Fitting a minibinder to a helical patch on a Moraxella enzyme

An exposed helix offers a binder few places to bury a side chain. At this site, leucine and isoleucine sit among polar residues and small glycines, so a partner has to cover greasy surface while satisfying the hydrogen-bonding groups around it. The target is 2-amino-4-hydroxy-6-hydroxymethyldihydropteridine diphosphokinase from Moraxella, and the binder is a helical protein of 78 residues. The structures and effects described here come from a model, so they are plausible predictions that no experiment has checked.

Target sequence: MAIKTVLLGLGSNVCQDKLNQGILLLGSLGSCVVSDVISGQDYTACSRRTYDNVCLLLSLTHANELVDLLDIFKKIEIQCGRDSRRKTAQYDYEVAMDIDVLAWQIGDDWHADGRRLPLKPHEKIAAKQVAKQLFDWGVIY

Starting binder: MSLAMRLVEAVYSILASPKRSSEQLRLTEAALRRNLAELEAAGDDDEETKRAIEELRTLLATLRERAERQEAEERRRQ

Computed backbone of the complex, before any changes:
């Protein structure tokens, strides 16, 4: 079933350059509304690095199947350096740039992966900037 | 920071990297062309955005030249 719009979470604990590269490349797929960068500590990746998060509401030029979008997003992650490094100490794990699908639109209806809900605090802040209506509708929380 | 300025920073960071293949540079060029068209169609009067759009046009030309040089280099190594 073809997706028209997708809400994405982008994250990096390396540098904001990687987030901006991801935003650039995702813009080839359609129109983007981009949140502010929301920063916090990243203890979940066994890292003491600052974790930067941005949410992006992407209105696709061409409707896509979810599996095809996930493949495209994986290629973008790789281009932004996802698989280039584990070159630091055991407890300083780097996340160059991850793309998470938070919600997607098919027809007039929105869907989200219930296993990811509730969103993490930094995701909520960023997502409210670009997709507040999805919270109002109860699609994400 | 505006979306246009984020894109400027993205292109500069890509151009600063010596490790990009011609394929990666061409994909970046296509993405930049699409982003720039979208920004121009939006018609924002914001001074920062207008300046960033001008910079992106210059960077598009630079990126295309860089991709051509990289492609030629890759051909010589085959």
């Amino acid at each position: 079933m073809a997706i028209k719009t997708v809400l994405l979470g982008l994250g990096s604990n390396v540098c904001q350059d990687k987030l901006n590269q991801g935003i650039l490349l995702l813009g080839s797929l359609g129109s983007c509304v981009v949140s502010d960068v929301i920063s916090g500590q990243d203890y979940t990746a066994c890292s003491r690095r600052t974790y930067d998060n941005v949410c992006l509401l992407l209105s696709l030029t061409h409707a896509n199947e979810l599996v095809d979008l996930l493949d495209i997003f994986k290629k973008i992650e790789i281009q932004c350096g996802r698989d280039s490094r584990r070159k630091t100490a055991q407890y300083d794990y780097e996340v160059a740039m991850d793309i998470d699908v938070l919600a997607w639109q098919i027809g007039d209806d929105w869907h989200a992966d219930g296993r990811r809900l509730p969103l993490k605090p930094h995701e909520k802040i960023a997502a409210k900037q670009v997709a507040k209506q999805l919270f109002d509708w109860g699609v994400i929380y | 920071m505006s979306l246009a300025m984020r894109l400027v920073e993205a292109v500069y960071s890509i151009l600063a990297s010596p490790k990009r293949s011609s394929e990666q540079l061409r994909l970046t060029e296509a993405a930049l062309r699409r982003n720039l068209a979208e920004l121009e169609a939006a018609g924002d009067d914001d001074e920062e955005t207008k300046r960033a759009i001008e910079e992106l046009r210059t960077l598009l030309a630079t990126l295309r030249e860089r991709a051509e040089r990289q492609e030629a280099e890759e051909r010589r190594r085959q």

The binder meets the target with its first two helices and the loop between them. Its Leu7, Ala10, Ala31 and Leu32 gather around target Leu24. Binder Arg6 lies against target Asn20, while Ser13 and Arg20 hydrogen bond to target Gln21. Along the second helix, Asn35, Arg34 and Glu38 bond to the target's Leu24 backbone, Thr61 and Ser31, respectively. This design is the initial baseline. Every change is made in the binder, and a design that improves on the baseline replaces it.

The first design combines L27D and R34E, and computed binding falls sharply. Binder Leu27 only grazes target Leu25 and Gln79, but Arg34 rests on target Ser28 and Gly30 and bonds to Thr61. The model cannot place the variant reliably. Swapping arginine's hydrogen bond donors for an acid is a plausible cause, though the new charge at 27 may also contribute.

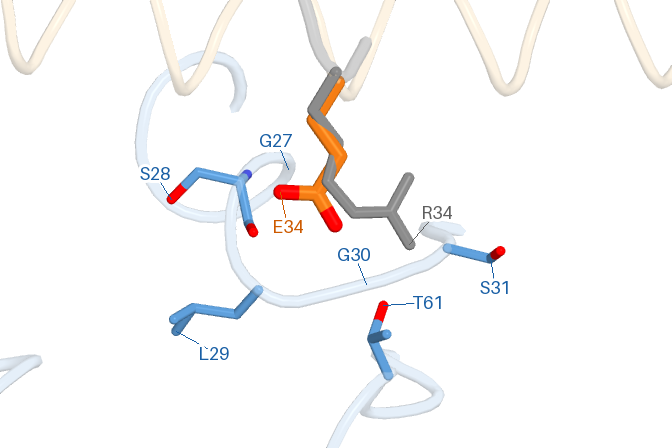
R34E overlaid on the baseline pose near target Ser28, Gly30 and Thr61, with the old side chain gray, the new one orange and target residues blue. Only one of the repeated predictions is pictured each time, with dashes for its possible hydrogen bonds; the discussion ignores those that don't recur across predictions.

R34M with N35R gives a much poorer predicted binder, again without a dependable pose. Methionine is long but cannot replace arginine's bond to target Thr61. At binder position 35, a large charged side chain replaces the compact amide that bonds to the target's Leu24 backbone. Either could be costly.

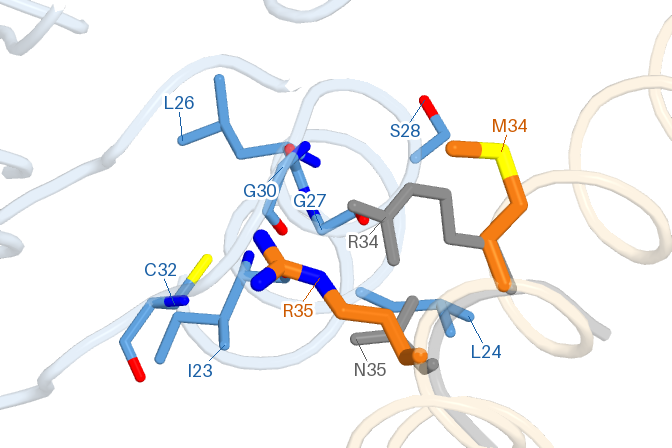
R34M and N35R overlaid on the baseline pose near target Leu24, Gly27, Ser28 and Gly30.

Together, R6Q, Q24H and A31H are predicted to destabilize the complex severely. In the baseline, these binder positions touch target Asn20, Gln79 and the Leu24/Leu25 pair, respectively. The variant's placement is uncertain, but a histidine ring may be hard to fit where alanine's methyl group meets the leucines.

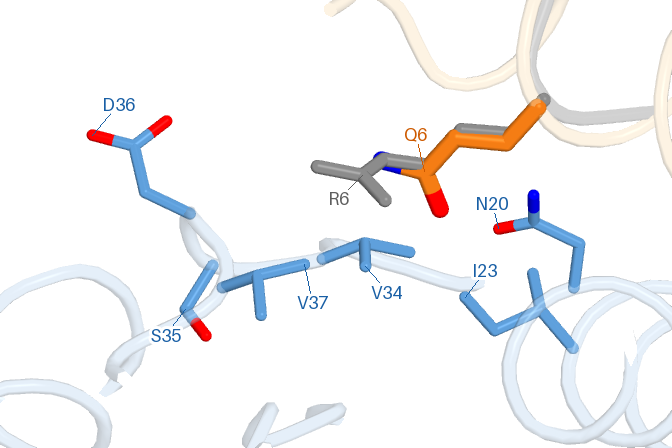
R6Q overlaid on the baseline pose near target Asn20 and Val37.

With L27S, A31T and E38N, computed binding drops steeply and no clear binding mode emerges. Threonine adds a branch and a hydroxyl beside target Leu24 and Leu25, and serine removes a greasy neighbor. Asparagine is shorter than the binder's Glu38 and may fall short of target Ser31.

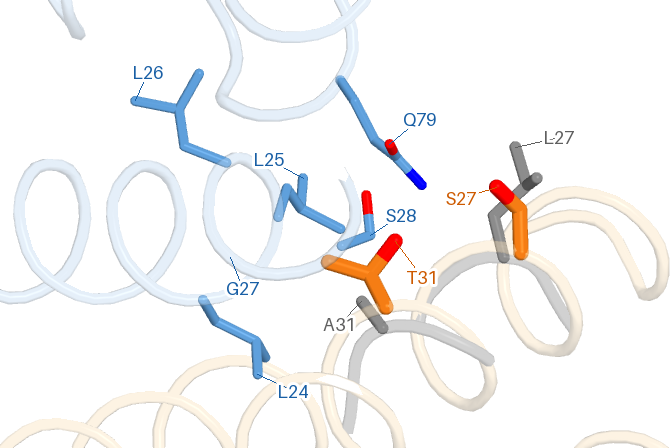
A31T and L27S overlaid on the baseline pose near target Leu24, Leu25 and Gln79.

The pair R6H and N35L makes a far poorer predicted binder, which the model cannot dock with confidence. Histidine has less reach than the arginine lying against target Asn20. Leucine is close to asparagine in size, but its side chain cannot bond to the target's Leu24 backbone.

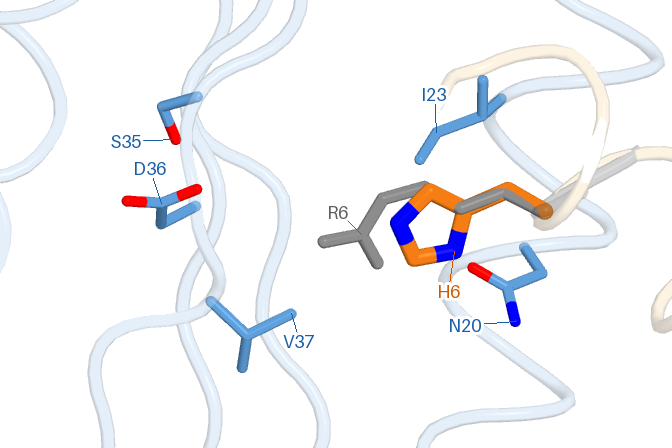
R6H overlaid on the baseline pose near target Asn20 and Val37.

L7A and L32F send computed binding far down. Both of the binder's original leucines touch target Leu24, and this design shrinks one while enlarging the other. The two changes evidently do not compensate, although without a trustworthy structure a gap cannot be told from crowding.

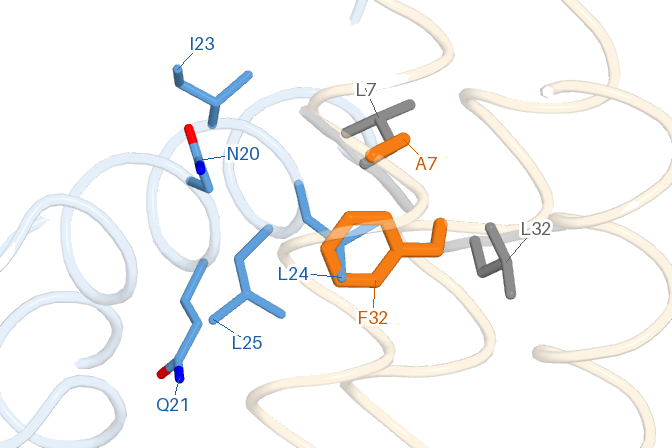
L7A and L32F overlaid on the baseline pose around target Leu24.

Combining R34D and E38Y is predicted to weaken the complex greatly. Binder Asp34 only brushes target Ser28, losing arginine's contact with Gly30 and its bond to Thr61. Tyr38 still lies against target Ser31, but without the hydrogen bond. Keeping contact here seems a poor substitute for keeping polar partners.

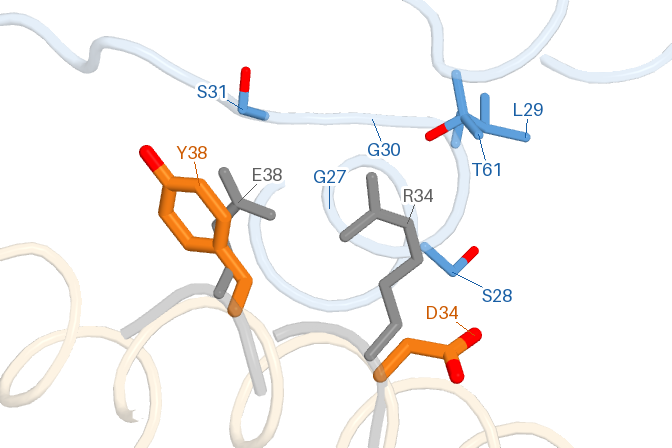
R34D and E38Y beside target Ser28, Gly30, Ser31 and Thr61.

A10G with L32A yields a better predicted binder. Both changes remove bulk: binder Gly10 makes only faint contact with target Asn20, Gln21 and Leu24, and Ala32 hardly reaches Leu24. Meanwhile, binder Val11 gains contact with target Leu24 and Ser13 settles against Gln21. Glycine usually costs a helix some stability, but the extra room may let these surfaces fit more closely. Neither change is tested alone, and both enter the baseline.

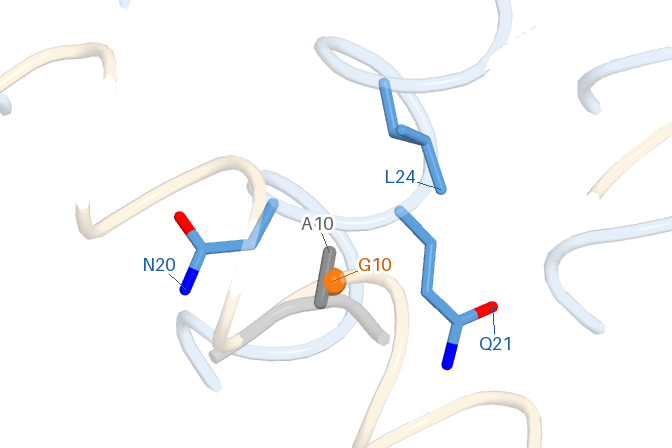
A10G facing target Asn20, Gln21 and Leu24.

R20H, A31L and R34S together lower computed binding drastically, leaving the pose unresolved. Binder Arg20 bonds to target Gln21 and the Gln79 backbone, and Arg34 to Thr61, so two long donors are shortened at once. Any relief from removing a positive charge near target Lys18 is apparently outweighed. Leucine may also crowd the spot where binder Ala31 meets target Leu24, Leu25 and Ser28.

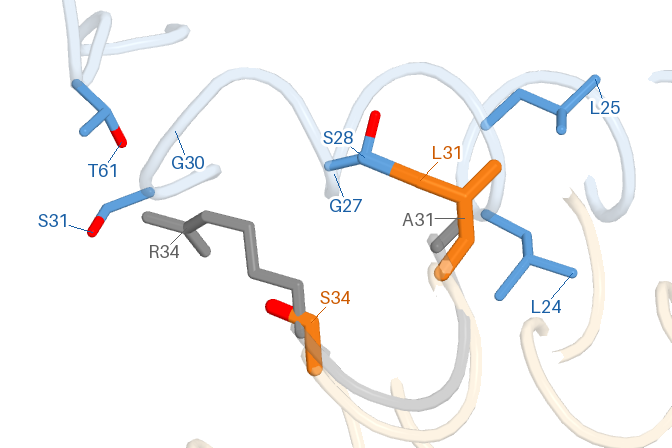
A31L and R34S near target Leu24, Ser28, Gly30 and Thr61.

The set S17D, Q24I and N35Y is predicted to stabilize the complex. Binder Asn35 bonds to the target's Leu24 backbone and touches Gly27, whereas Tyr35 bonds to the Ile23 backbone and spreads over Ile23, Leu24, Gly27 and Cys32. Glycine leaves room for a flat ring, and tyrosine can cover nonpolar surface while still offering a hydroxyl. Binder Ile24 makes firmer contact with target Gln79 than glutamine does, and position 17 has no lasting contact in either form.

The surroundings shift as well. Binder Arg6, Leu27 and Thr28 pick up target Val37, Ser28 and Leu24, respectively, while binder Leu7 leaves target Ile23, Ser13 leaves Asp17 and Arg20 loses its bond to Gln21. Tyrosine is an appealing explanation for the gain, but the changes are not separated. All three join the baseline.

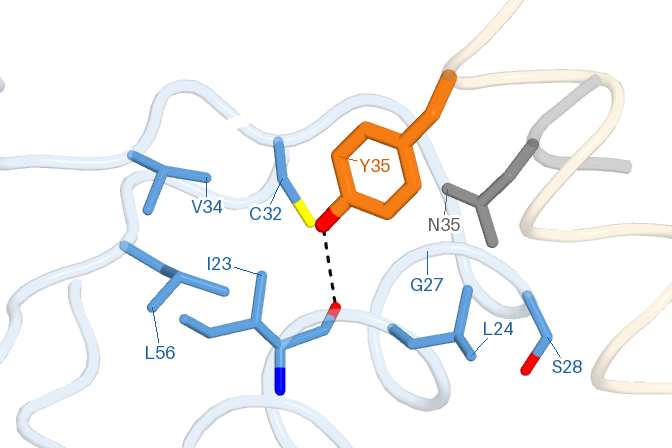
N35Y among target Ile23, Leu24, Gly27 and Cys32.

With E9Q, I14V and A31S, the result is a much poorer predicted binder. Binder Gln9 removes a negative charge near target Asp17 and touches Asn20, and Val14 still meets target Gln21. Ser31 keeps alanine's contacts with target Leu24, Gly27 and Ser28 and adds bonds to the Leu24 and Ser28 backbone. These contacts look favorable and do not explain the loss.

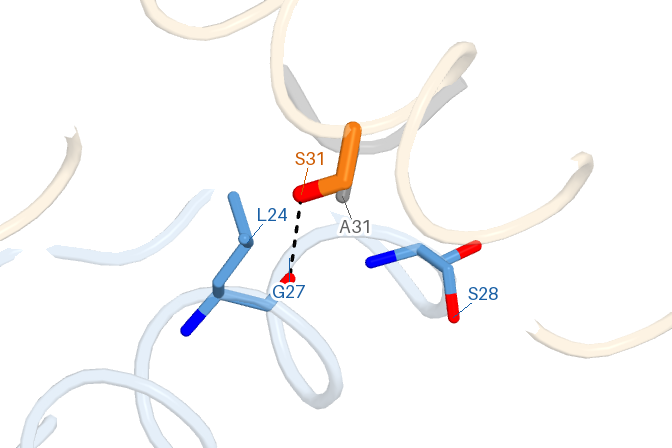
A31S against target Leu24, Gly27 and Ser28.

Computed binding plunges with V11D and E38L, and the model finds no convincing arrangement. Aspartate puts a charge where binder Val11 covers target Leu24, while leucine removes the group that bonds to target Ser31. Each looks mismatched to its surroundings, in opposite ways.

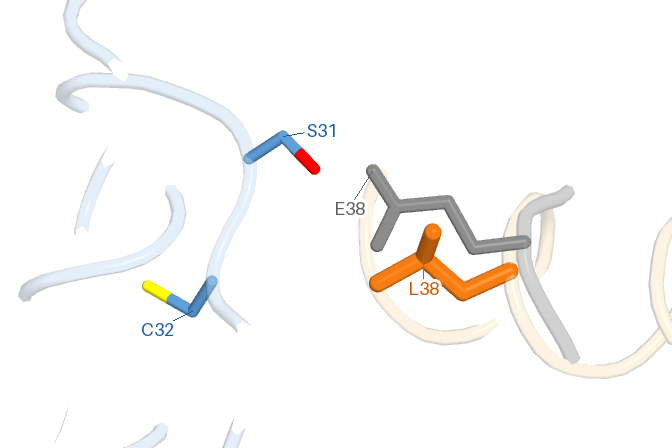
E38L overlaid on the baseline pose near target Ser31 and Cys32.

Y35Q, E38N and Q70F are predicted to destabilize the complex. Binder Gln35 keeps the bond to the target's Ile23 backbone and still touches Gly27, but gives up tyrosine's coverage of Ile23, Leu24 and Cys32. Asn38 only skims target Gly30 and Ser31, and position 70 stays out of steady contact. Binder Leu27, Thr28 and Ala31 each lose a contact, while Leu7, Ser13 and Arg34 each gain one. The result suggests that tyrosine's ring matters beyond its hydrogen bond, though the lost bond to target Ser31 clouds the comparison.

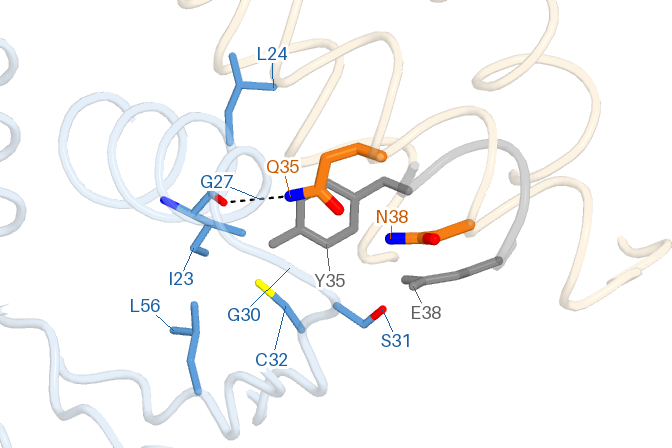
Y35Q and E38N near target Ile23, Leu24, Gly27, Ser31 and Cys32.

The design carrying L3E, I14V and A32F is a far poorer predicted binder with no reliable pose. Glutamate brings a charge to where binder Leu3 meets target Val34, and valine trims the side chain against target Gln21. Phenylalanine restores bulk beside target Leu24, at a position that is small in the baseline.

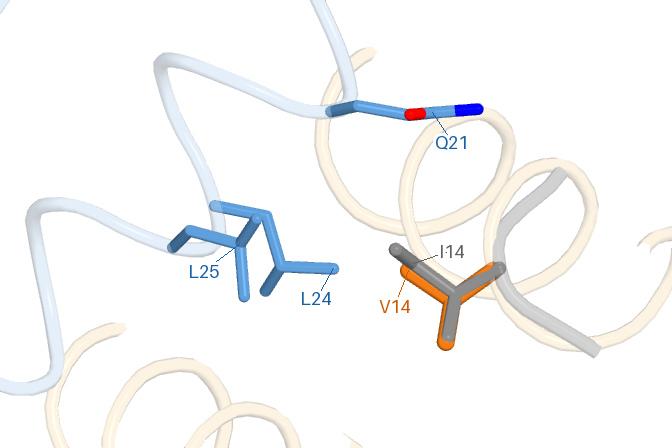
I14V overlaid on the baseline pose near target Gln21, Leu24 and Leu25.

A32L and Y35K bring computed binding down heavily. Binder Leu32 touches target Leu24 only lightly, just as alanine does, so its extra size buys no clear contact. Lys35 bonds to the target's Cys32 backbone but loses tyrosine's broad coverage and its bond to Ile23. Binder Glu9 gains a bond to target Asn20, while Glu38 loses its bond to Ser31. A slender, charged chain appears to be a poor stand-in for the ring.

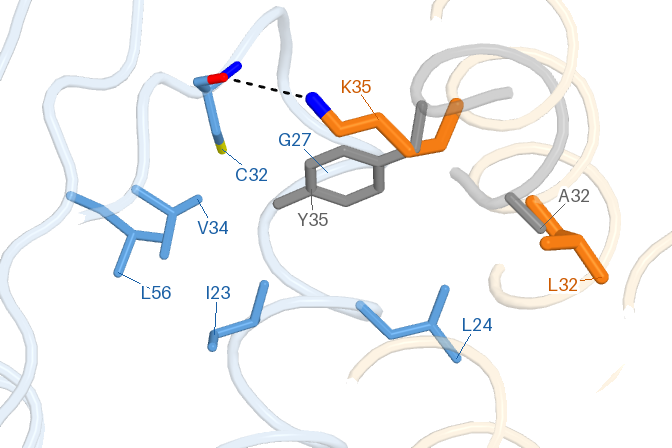
Y35K and A32L near target Ile23, Leu24, Gly27 and Cys32.

R34E with Y35R is predicted to destabilize the complex greatly, and its placement is uncertain. In the baseline, binder Arg34 bonds to target Thr61 and the backbone of Gly27 and Gly30. Glutamate cannot donate to backbone carbonyls, and the new arginine next door puts a charge where tyrosine covers largely nonpolar surface.

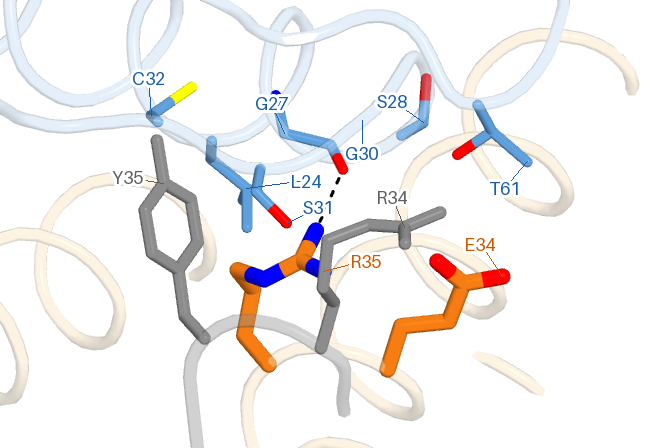
Y35R and R34E overlaid on the baseline pose near target Leu24, Gly27, Gly30 and Thr61.

R6K and E38R produce a much poorer predicted binder. Binder Lys6 keeps the positive charge and still touches target Asn20, but loses arginine's bonds to Gln16 and Asn20 and its contact with Val37. That suggests the broad guanidinium group matters more than charge alone. Arg38 bonds to target Ser31 and the Cys32 backbone, yet binder Arg34 loses its bond to Thr61, perhaps because the neighboring arginines repel each other.

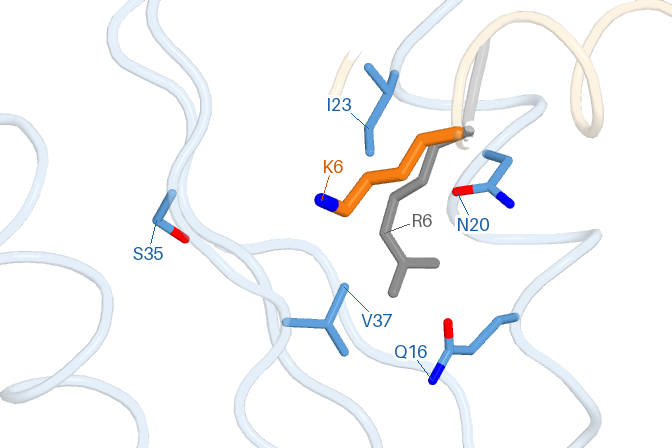
R6K near target Gln16, Asn20 and Val37.

With E9D, S13V and A31G, computed binding goes far down and the model settles on no clear pose. Aspartate keeps the binder's negative charge near target Asp17, and valine removes the hydroxyl that bonds to target Gln21. Glycine takes away the methyl group against target Leu24, Gly27 and Ser28. All three also tend to suit a helix less well than the residues they replace.

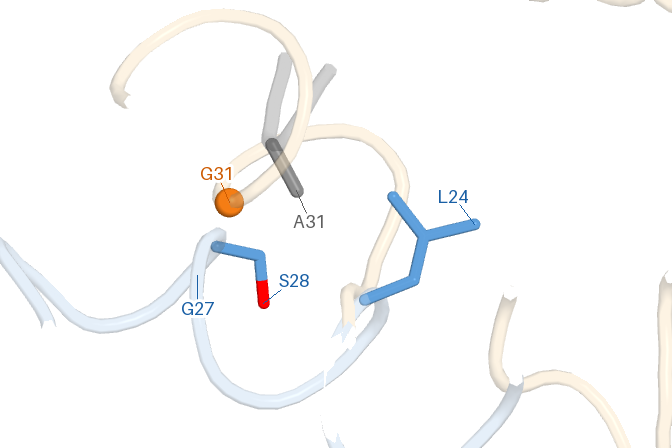
A31G overlaid on the baseline pose near target Leu24, Gly27 and Ser28.

The best design overall carries A10G, S17D, Q24I, L32A and N35Y. It is a far better predicted binder than the starting design, and the model is confident about its interface.

Final binder: MSLAMRLVEGVYSILADPKRSSEILRLTEAAARRYLAELEAAGDDDEETKRAIEELRTLLATLRERAERQEAEERRRQ

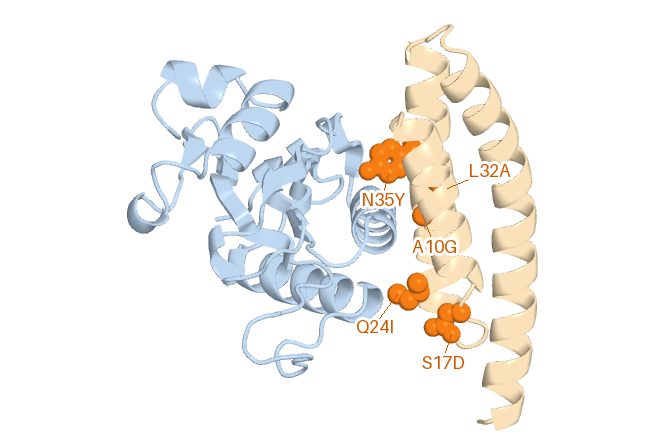
The final complex, with the target pale blue, the binder pale orange and side chains that differ from the start as orange spheres.

Because the changes come in groups, preferences at single positions remain inferences. The predictions favor a close, mostly nonpolar fit around target Leu24, supplied by binder Leu7, Val11, Thr28 and Ala31, with small residues at 10 and 32. Every design that replaces Ala31 fares worse, whether the replacement is larger, smaller or more polar. At 35 they favor tyrosine, which covers target Ile23, Leu24, Gly27 and Cys32 while bonding to the backbone. Binder Leu3, Ile14 and Ile24 extend the contact to target Val34, Gln21 and Gln79.

Around that center, the predictions favor specific polar partners: binder Arg6 for target Gln16 and Asn20, Ser13 for Gln21, Arg20 for Gln79, Arg34 for Thr61 and the Gly27/Gly30 backbone, and Glu38 for Ser31. They argue against shortening those arginines or reversing the charge at 34, placing charges at 3, 11 or 35, adding bulk at 31 or 32, and giving up a close fit for an extra hydrogen bond.